Q: How can a binder grip a helical surface where greasy leucine, valine and phenylalanine side chains lie among arginines, glutamates and amides?

A: It has to cover the nonpolar patches while leaving the polar groups access to partners or water. That is the problem posed by this site on YlbF/YmcA, a Bacillota protein annotated as controlling the competence regulator ComK. All structures and binding effects described here are computed, not measured.

Q: These are the starting sequences.

Target: MVEVENELYVLVEAVKHSNIYKEYDRCKKTLKADPELFRRVNVFRIESYKLNRQPDDGTLQDRLEKFQADNLELTEEPRVRAFLDAELGLCRMIQEINTRLVRGIDFE

Binder: MSEFDILDKLLKELKELIEEVEKTSASEEEKEFMKAILYFSLEHGEFMSKLLRLHANVGNKKEVLEILKEAIQDIKIIKKFVKKFIKKVKEEQ

Predicted structure:
């Protein structure tokens, strides 16, 4: 670990200083400043996760569409939308870092 | 089969490969290296499975799918490499 520890530290600091991470952090703090809204978002995310894991008995797509429609007021609230978009942006950056590691290291 | 189902199946296959690597006649150093690569890929895939599923129902399906497909491809690269290692070790016995 010593051989690349400094480089890992630099990478983590670069991520934290990125505009993507700063936007994610700002959006998260804004959402947390309204604890009831933050709680509703967390409940929504848990229920979304559970629903997306259900086996498809022929009705899953309809249930997913209804779930999205039922929660549209929450997911389109400006602070909630900004947080969800920022979190997905951070997820894309993390995935791109993983791609560069996997495809840049010649395992052959 | 959805891309989430593909990812979950790949994660199960990675867990099985960890066991297969341990059963080979390869050196302890080679086994630990292969298992480290597999655990890296497994943790990445489990993180992506959880996070992307949270976003699947918020109107950004295209971006979620694009990220998910990249994760799947990276995991397939690791799976292929480790399977090739296992085959090579067996042929040298």
């Amino acid at each position: 670990m010593v051989e690349v520890e400094n480089e890992l530290y630099v990478l983590v600091e670069a991520v934290k200083h990125s505009n993507i991470y700063k936007e994610y952090d700002r959006c998260k703090k804004t959402l947390k400043a309204d604890p009831e809204l933050f709680r509703r978002v967390n409940v929504f995310r848990i229920e979304s996760y559970k629903l997306n894991r259900q086996p498809d008995d022929g009705t899953l797509q309809d249930r997913l569409e209804k779930f999205q429609a039922d929660n549209l007021e929450l997911t389109e609230e400006p602070r909630v939308r900004a947080f969800l978009d920022a979190e997905l942006g951070l997820c894309r950056m993390i995935q791109e870092i993983n791609t560069r590691l996997v495809r840049g290291i010649d395992f052959e | 089969m959805s891309e989430f189902d593909i990812l979950d199946k790949l994660l199960k296959e990675l867990k099985e490969l960890i066991e297969e690597v341990e059963k080979t006649s390869a050196s302890e150093e080679e086994k630990e290296f292969m298992k480290a690569i597999l655990y890296f890929s497994l943790e990445h895939g489990e993180f992506m499975s959880k996070l992307l599923r949270l976003h699947a129902n918020v109107g950004n399906k295209k971006e979620v799918l694009e990220i998910l497909k990249e994760a799947i491809q990276d995991i397939k690269i690791i799976k292929k490499f480790v399977k090739k290692f296992i085959k090579k070790v067996k042929e040298e016995q």

How is each trial judged?

A: Against the reference, the best design so far, which is initially the starting binder. Replacements are always in the binder, and the residues they contact are the target's.

Q: What does Asp74→Ala do?

A: Predicted affinity holds steady. Asp74, on the binder's third helix, hydrogen-bonds to Gln95, Asn98 and Thr99 and forms a salt bridge with Arg103, whereas alanine only touches Val102. The polar network may barely repay the cost of stripping water from a carboxylate.

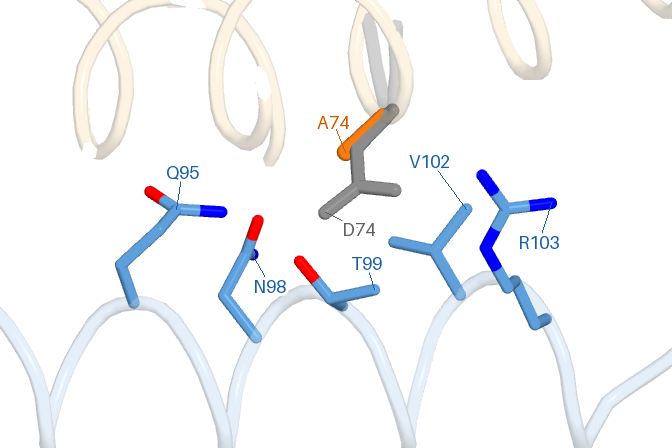
Asp74→Ala near target Gln95, Asn98, Val102 and Arg103, with the old side chain gray, the new one orange and target residues blue. These views use one predicted model apiece and draw its polar contacts as dashes; the discussion ignores those that don't recur across predictions.

Q: What about Leu51→Lys, Glu63→Trp and Phe81→Leu together?

A: Binding is predicted to stay about the same. Lys51, on the second helix, keeps leucine's contact with Cys91 and pairs with Glu87, but approaches the like-charged Arg45. Trp63 gives up a salt bridge to Arg92 while lying against Leu88, Gly89 and Arg92, and Leu81 still meets Phe107. Gains and losses may cancel.

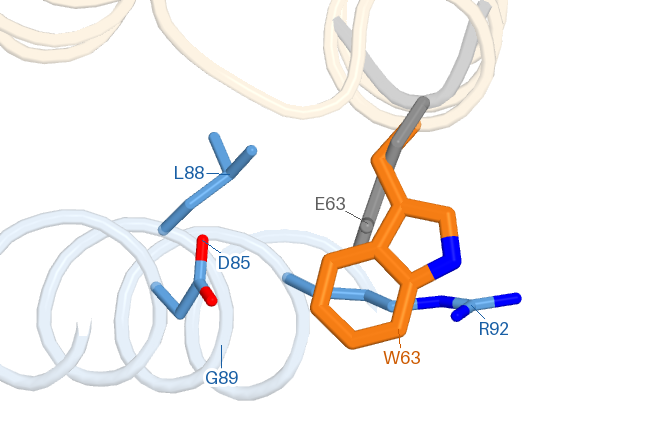
Glu63→Trp beside target Asp85, Leu88, Gly89 and Arg92.

Q: And Glu70→Ala, Ala71→Tyr and Lys84→His?

A: Predicted affinity falls. On the third helix, Ala70 loses the salt bridge to Arg103 and His84 loses the one to Glu108, while the bulky Tyr71 reaches Asn98. Either lost charge pairing or crowding could be responsible.

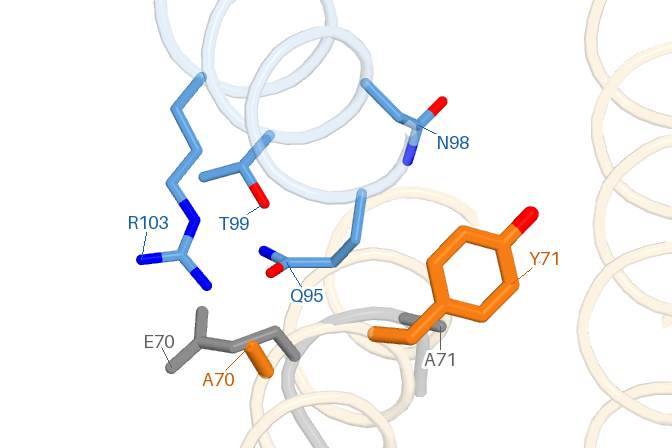
Glu70→Ala and Ala71→Tyr facing target Gln95, Asn98, Thr99 and Arg103.

Q: How do Leu54→Tyr, Asp74→Leu and Phe81→Val fare?

A: No real change in affinity is expected. Tyr54 keeps leucine's contacts with Arg45 and Tyr49, and Val81 still touches Phe107. Leu74 trades the polar network for packing against Asn98 and Val102, again suggesting that aspartate is dispensable. Binder Glu70 also loses its bridge to Arg103, so that loss alone may not explain the previous trial.

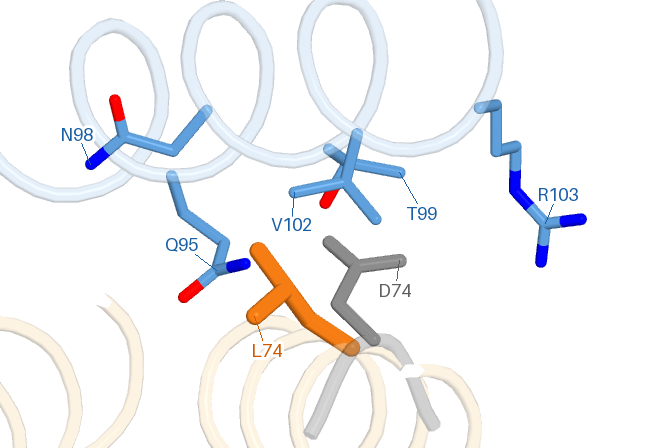
Asp74→Leu among target Gln95, Asn98, Thr99, Val102 and Arg103.

Q: What happens with Leu52→Val alone?

A: It is predicted to impair binding. Leu52, on the second helix, rests against Cys91, which the shorter valine no longer reaches, and binder Met48 loses contact with Ile94 and Gln95. Leucine's length, and perhaps its greater ease in a helix, seem to support this nonpolar patch.

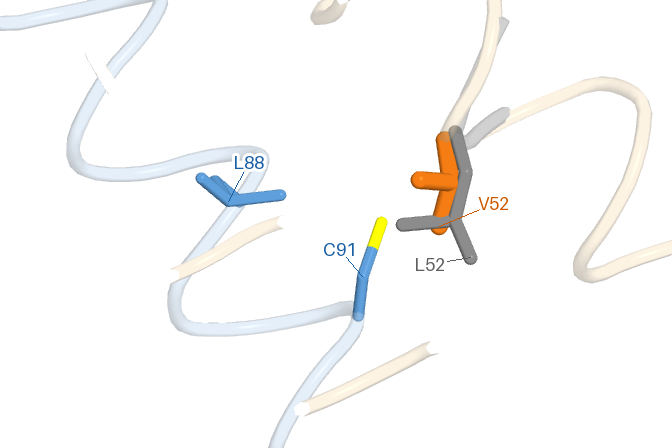
Leu52→Val near target Leu88 and Cys91.

Q: Suppose the replacements are Asn57→Val, Glu63→Tyr and Gln73→Asp?

A: Predicted affinity is little changed. In the loop between the second and third helices, Val57 gives up a hydrogen bond to Ser48 but retains Phe67 and adds Gln68. Tyr63 touches Leu88 and Arg92 without glutamate's salt bridge, and position 73 only grazes Arg103 either way. Binder Glu70 now pairs with Arg92, possibly compensating.

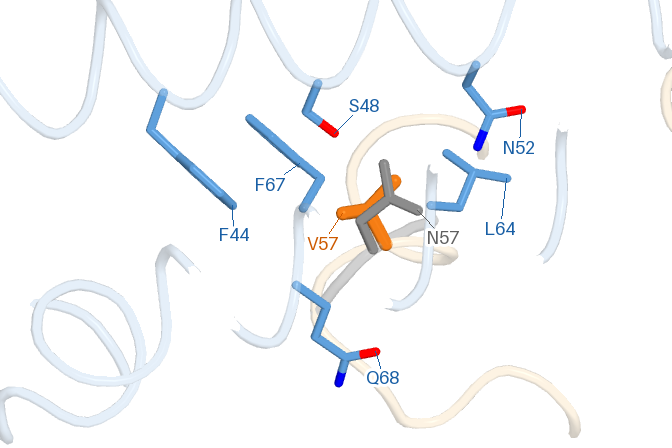
Asn57→Val with target Phe44, Ser48, Asn52, Phe67 and Gln68.

Q: What comes of Ile67→Val?

A: The modelled complex is about as stable as before. The smaller side chain, on the third helix, loses Leu88 but keeps Arg92 and Gln95, so some trimming appears tolerable here.

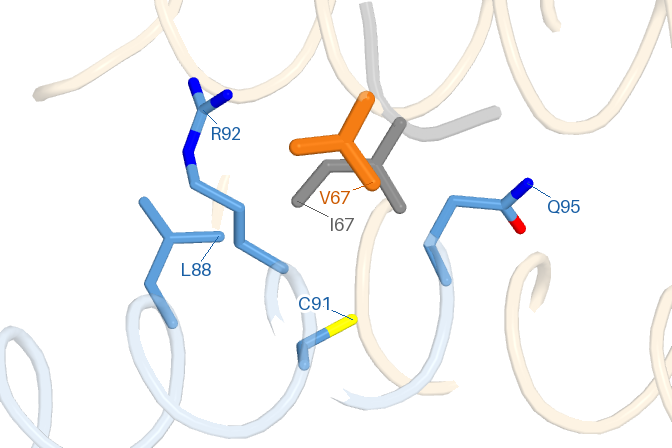
Ile67→Val beside target Leu88, Cys91, Arg92 and Gln95.

Q: And Ile37→Tyr, Leu52→Phe and Asp74→Arg?

A: They are predicted to destabilize the complex severely. No reliable bound arrangement emerges, so there are no new contacts to interpret. Aromatic rings might crowd the places where Ile37 meets Phe107 and Leu52 meets Cys91, and Arg74 might repel Arg103, but none is singled out.

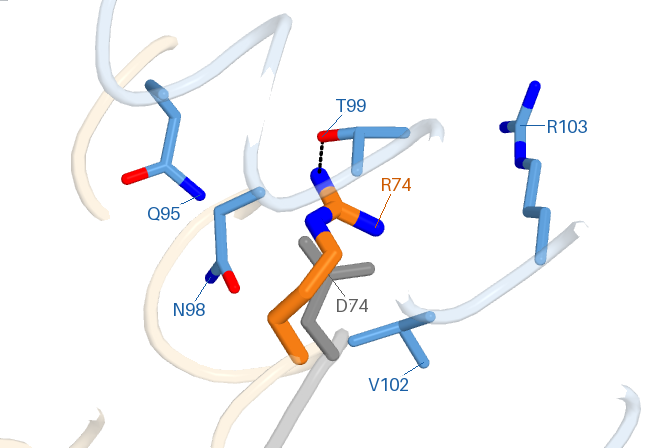
Asp74→Arg with target Gln95, Asn98, Thr99, Val102 and Arg103.

Q: What about Val58→Leu, Glu63→Gln and Gln73→Ile?

A: Predicted binding stays level. In the loop, Leu58 exchanges Phe44 for Thr75 while keeping Leu84 and a backbone hydrogen bond to Arg81. Gln63 preserves glutamate's packing without its charge, and Ile73 settles against Arg103, with no evident net benefit.

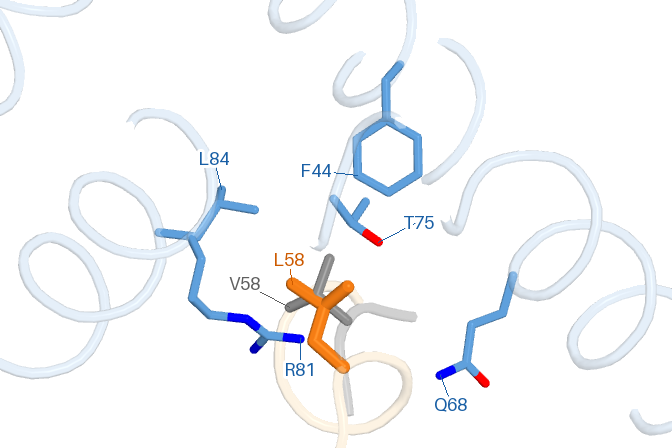
Val58→Leu near target Phe44, Thr75, Arg81 and Leu84.

Q: How about Glu63→Ile, Ile67→Asp and Phe81→Leu?

A: This set is expected to reduce affinity. Ile63 loses its salt bridge to Arg92, and Asp67 gains one but abandons Leu88 and Gln95. Leu81 keeps Phe107. Since Leu81 and several residues at 63 appear in neutral trials, the likeliest cause is a charge at the partly nonpolar position 67, though it is not isolated.

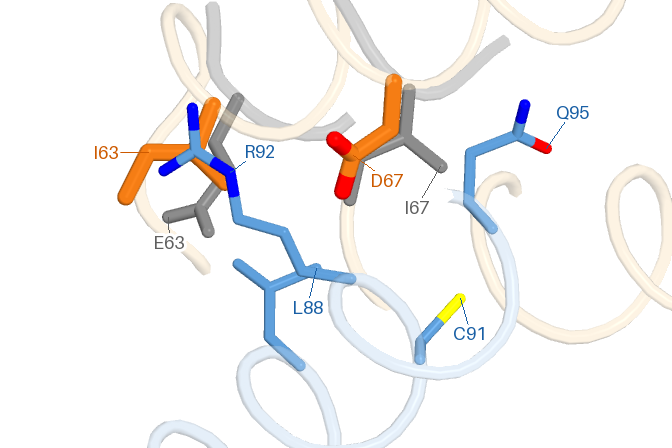
Ile67→Asp and Glu63→Ile beside target Leu88, Cys91, Arg92 and Gln95.

Q: What does Glu63→Gly do?

A: It leaves predicted affinity essentially unchanged. Glycine loses the Leu88 contact and the Arg92 salt bridge, which suggests that the glutamate contributes little overall.

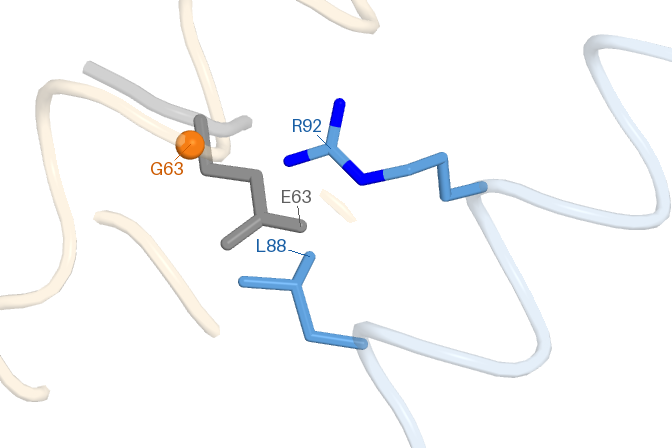
Glu63→Gly near target Leu88 and Arg92.

Q: And Glu66→Asp?

A: Little difference in binding is predicted. The shorter acid, on the third helix, scarcely reaches Arg92 and loses the salt bridge. Such pairs can be worth little where water competes for both charges.

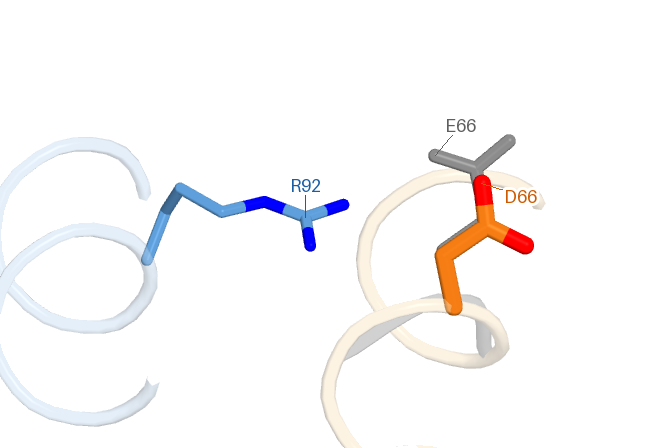
Glu66→Asp facing target Arg92.

Q: What follows from Leu54→Gln?

A: Predicted affinity rises, and this design becomes the reference. Leucine lies against Arg45 and Tyr49, while glutamine retains only Arg45. Elsewhere, binder Asn57 gains a hydrogen bond to Asn52, and binder Asp74 one to the backbone of Thr99. A flexible amide may suit the arginine's surroundings better than leucine or tyrosine, although the local contacts do not establish why.

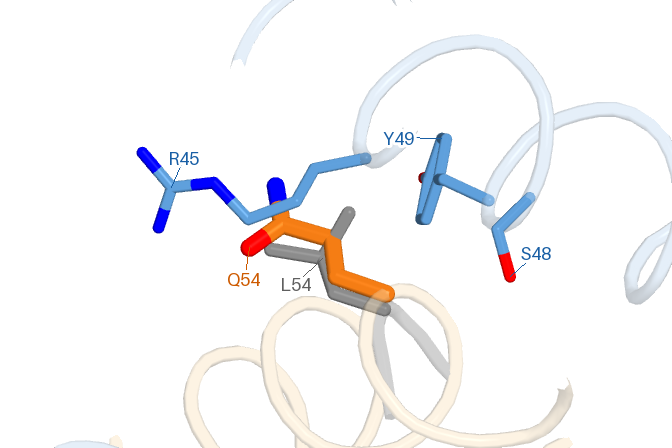
Leu54→Gln beside target Arg45, Ser48 and Tyr49.

Q: On that reference, what about Phe40→Asp, Val58→Ser and Asn60→Leu?

A: Together they are predicted to boost binding, and all three carry forward into the new reference. Asp40, on the second helix, relinquishes phenylalanine's contacts with Asn98 and Leu101. Ser58 loses Thr75 and Leu84 but keeps Phe44 and the backbone bond to Arg81. Leu60, also in the loop, swaps a hydrogen bond to Asp85 for packing against it and still touches Leu88. Better nonpolar cover of Leu88 is plausible, but credit belongs to the set.

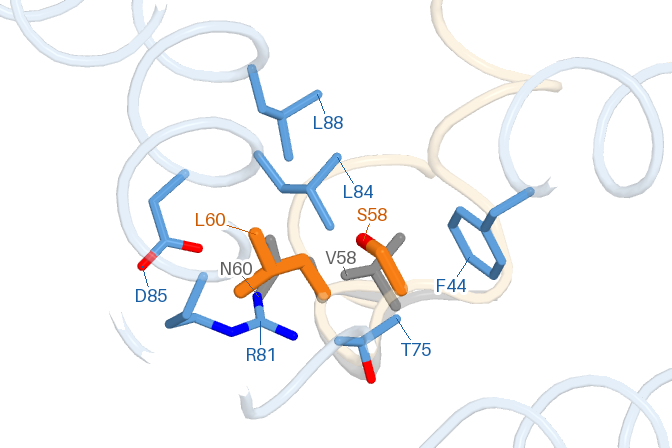
Val58→Ser and Asn60→Leu near target Phe44, Arg81, Leu84, Asp85 and Leu88.

Q: What is the effect of His55→Leu?

A: Predicted affinity hardly moves. Leucine, late in the second helix, touches Leu84, Glu87 and Leu88 as histidine does, but cannot hydrogen-bond to Glu87. Filling the space may matter more than that bond, or a new bond from binder Gln54 to Arg45 may compensate.

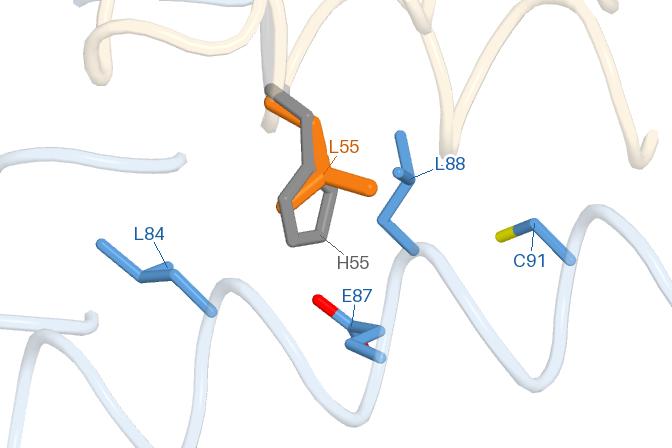
His55→Leu among target Leu84, Glu87, Leu88 and Cys91.

Q: And Met48→Tyr, Asn57→His and Glu66→Asp?

A: They are predicted to diminish binding sharply. Met48, on the second helix, spans Cys91, Ile94 and Gln95, whereas tyrosine keeps only Gln95. His57 touches Phe44 and Phe67 but loses hydrogen bonds to Asn52 and the backbone of Leu64. Asp66 again loses the Arg92 bridge, which was harmless alone on an earlier reference, so suspicion falls on the two rings.

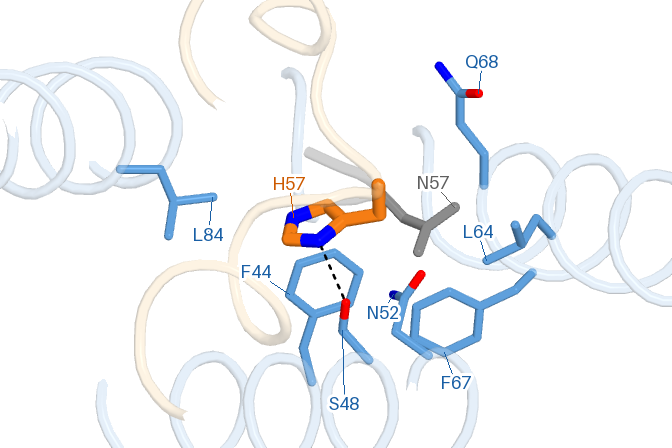
Asn57→His near target Phe44, Ser48, Asn52, Leu64 and Phe67.

Q: What does Phe4→Val do?

A: Predicted affinity falls steeply. Phe4, on the first helix, only brushes Asn52, and valine makes no lasting contact. Binder Met48 also loses Ile94, but so it does in the neutral Asp74→Ala trial. The contacts do not explain this drop; the ring may support the binder's own fold.

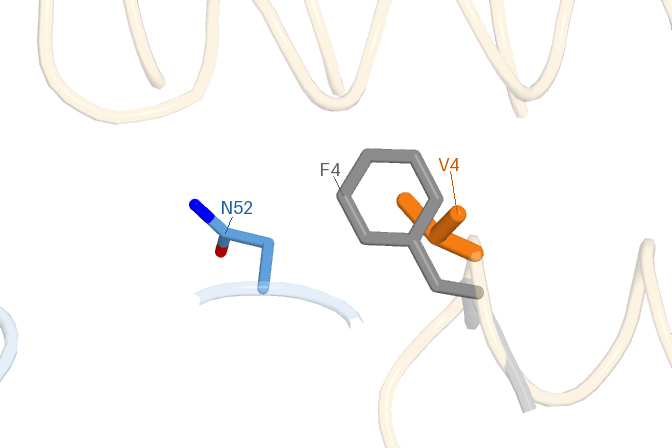
Phe4→Val near target Asn52.

Q: Which design is best overall?

A: The one carrying Phe40→Asp, Leu54→Gln, Val58→Ser and Asn60→Leu. Its interface is modelled confidently, and its predicted affinity is far above that of the starting binder.

Its sequence is: MSEFDILDKLLKELKELIEEVEKTSASEEEKEFMKAILYDSLEHGEFMSKLLRQHANSGLKKEVLEILKEAIQDIKIIKKFVKKFIKKVKEEQ

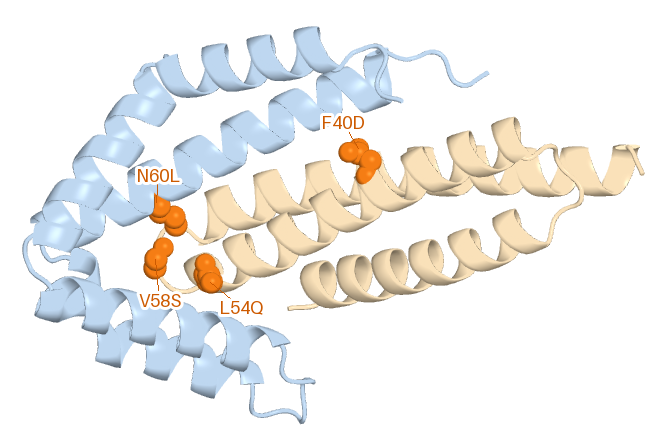
The final complex, with the target pale blue, the binder pale orange and side chains that differ from the start as orange spheres.

Q: What does this target want from a binder?

A: The predictions favor nonpolar side chains of fitting size over the target's Leu88, Cys91 and Ile94: leucine at binder position 52, probably methionine at 48, and isoleucine or valine at 67. Binder Ile37, Ile78 and Phe81 cover the target's Phe107, with smaller nonpolar residues apparently acceptable at 81. Histidine or leucine serves at 55. The predictions also favor glutamine at 54, the combination of Asp40, Ser58 and Leu60, and keeping Phe4.

The salt bridges from binder positions 63, 66 and 74 each look expendable. The predictions argue against valine at 4 or 52. More tentatively, because these replacements come only in groups, they disfavor an acid at 67, arginine at 74, new rings at 37, 48, 52, 57 or 71, and removing the charges at 70 and 84 together.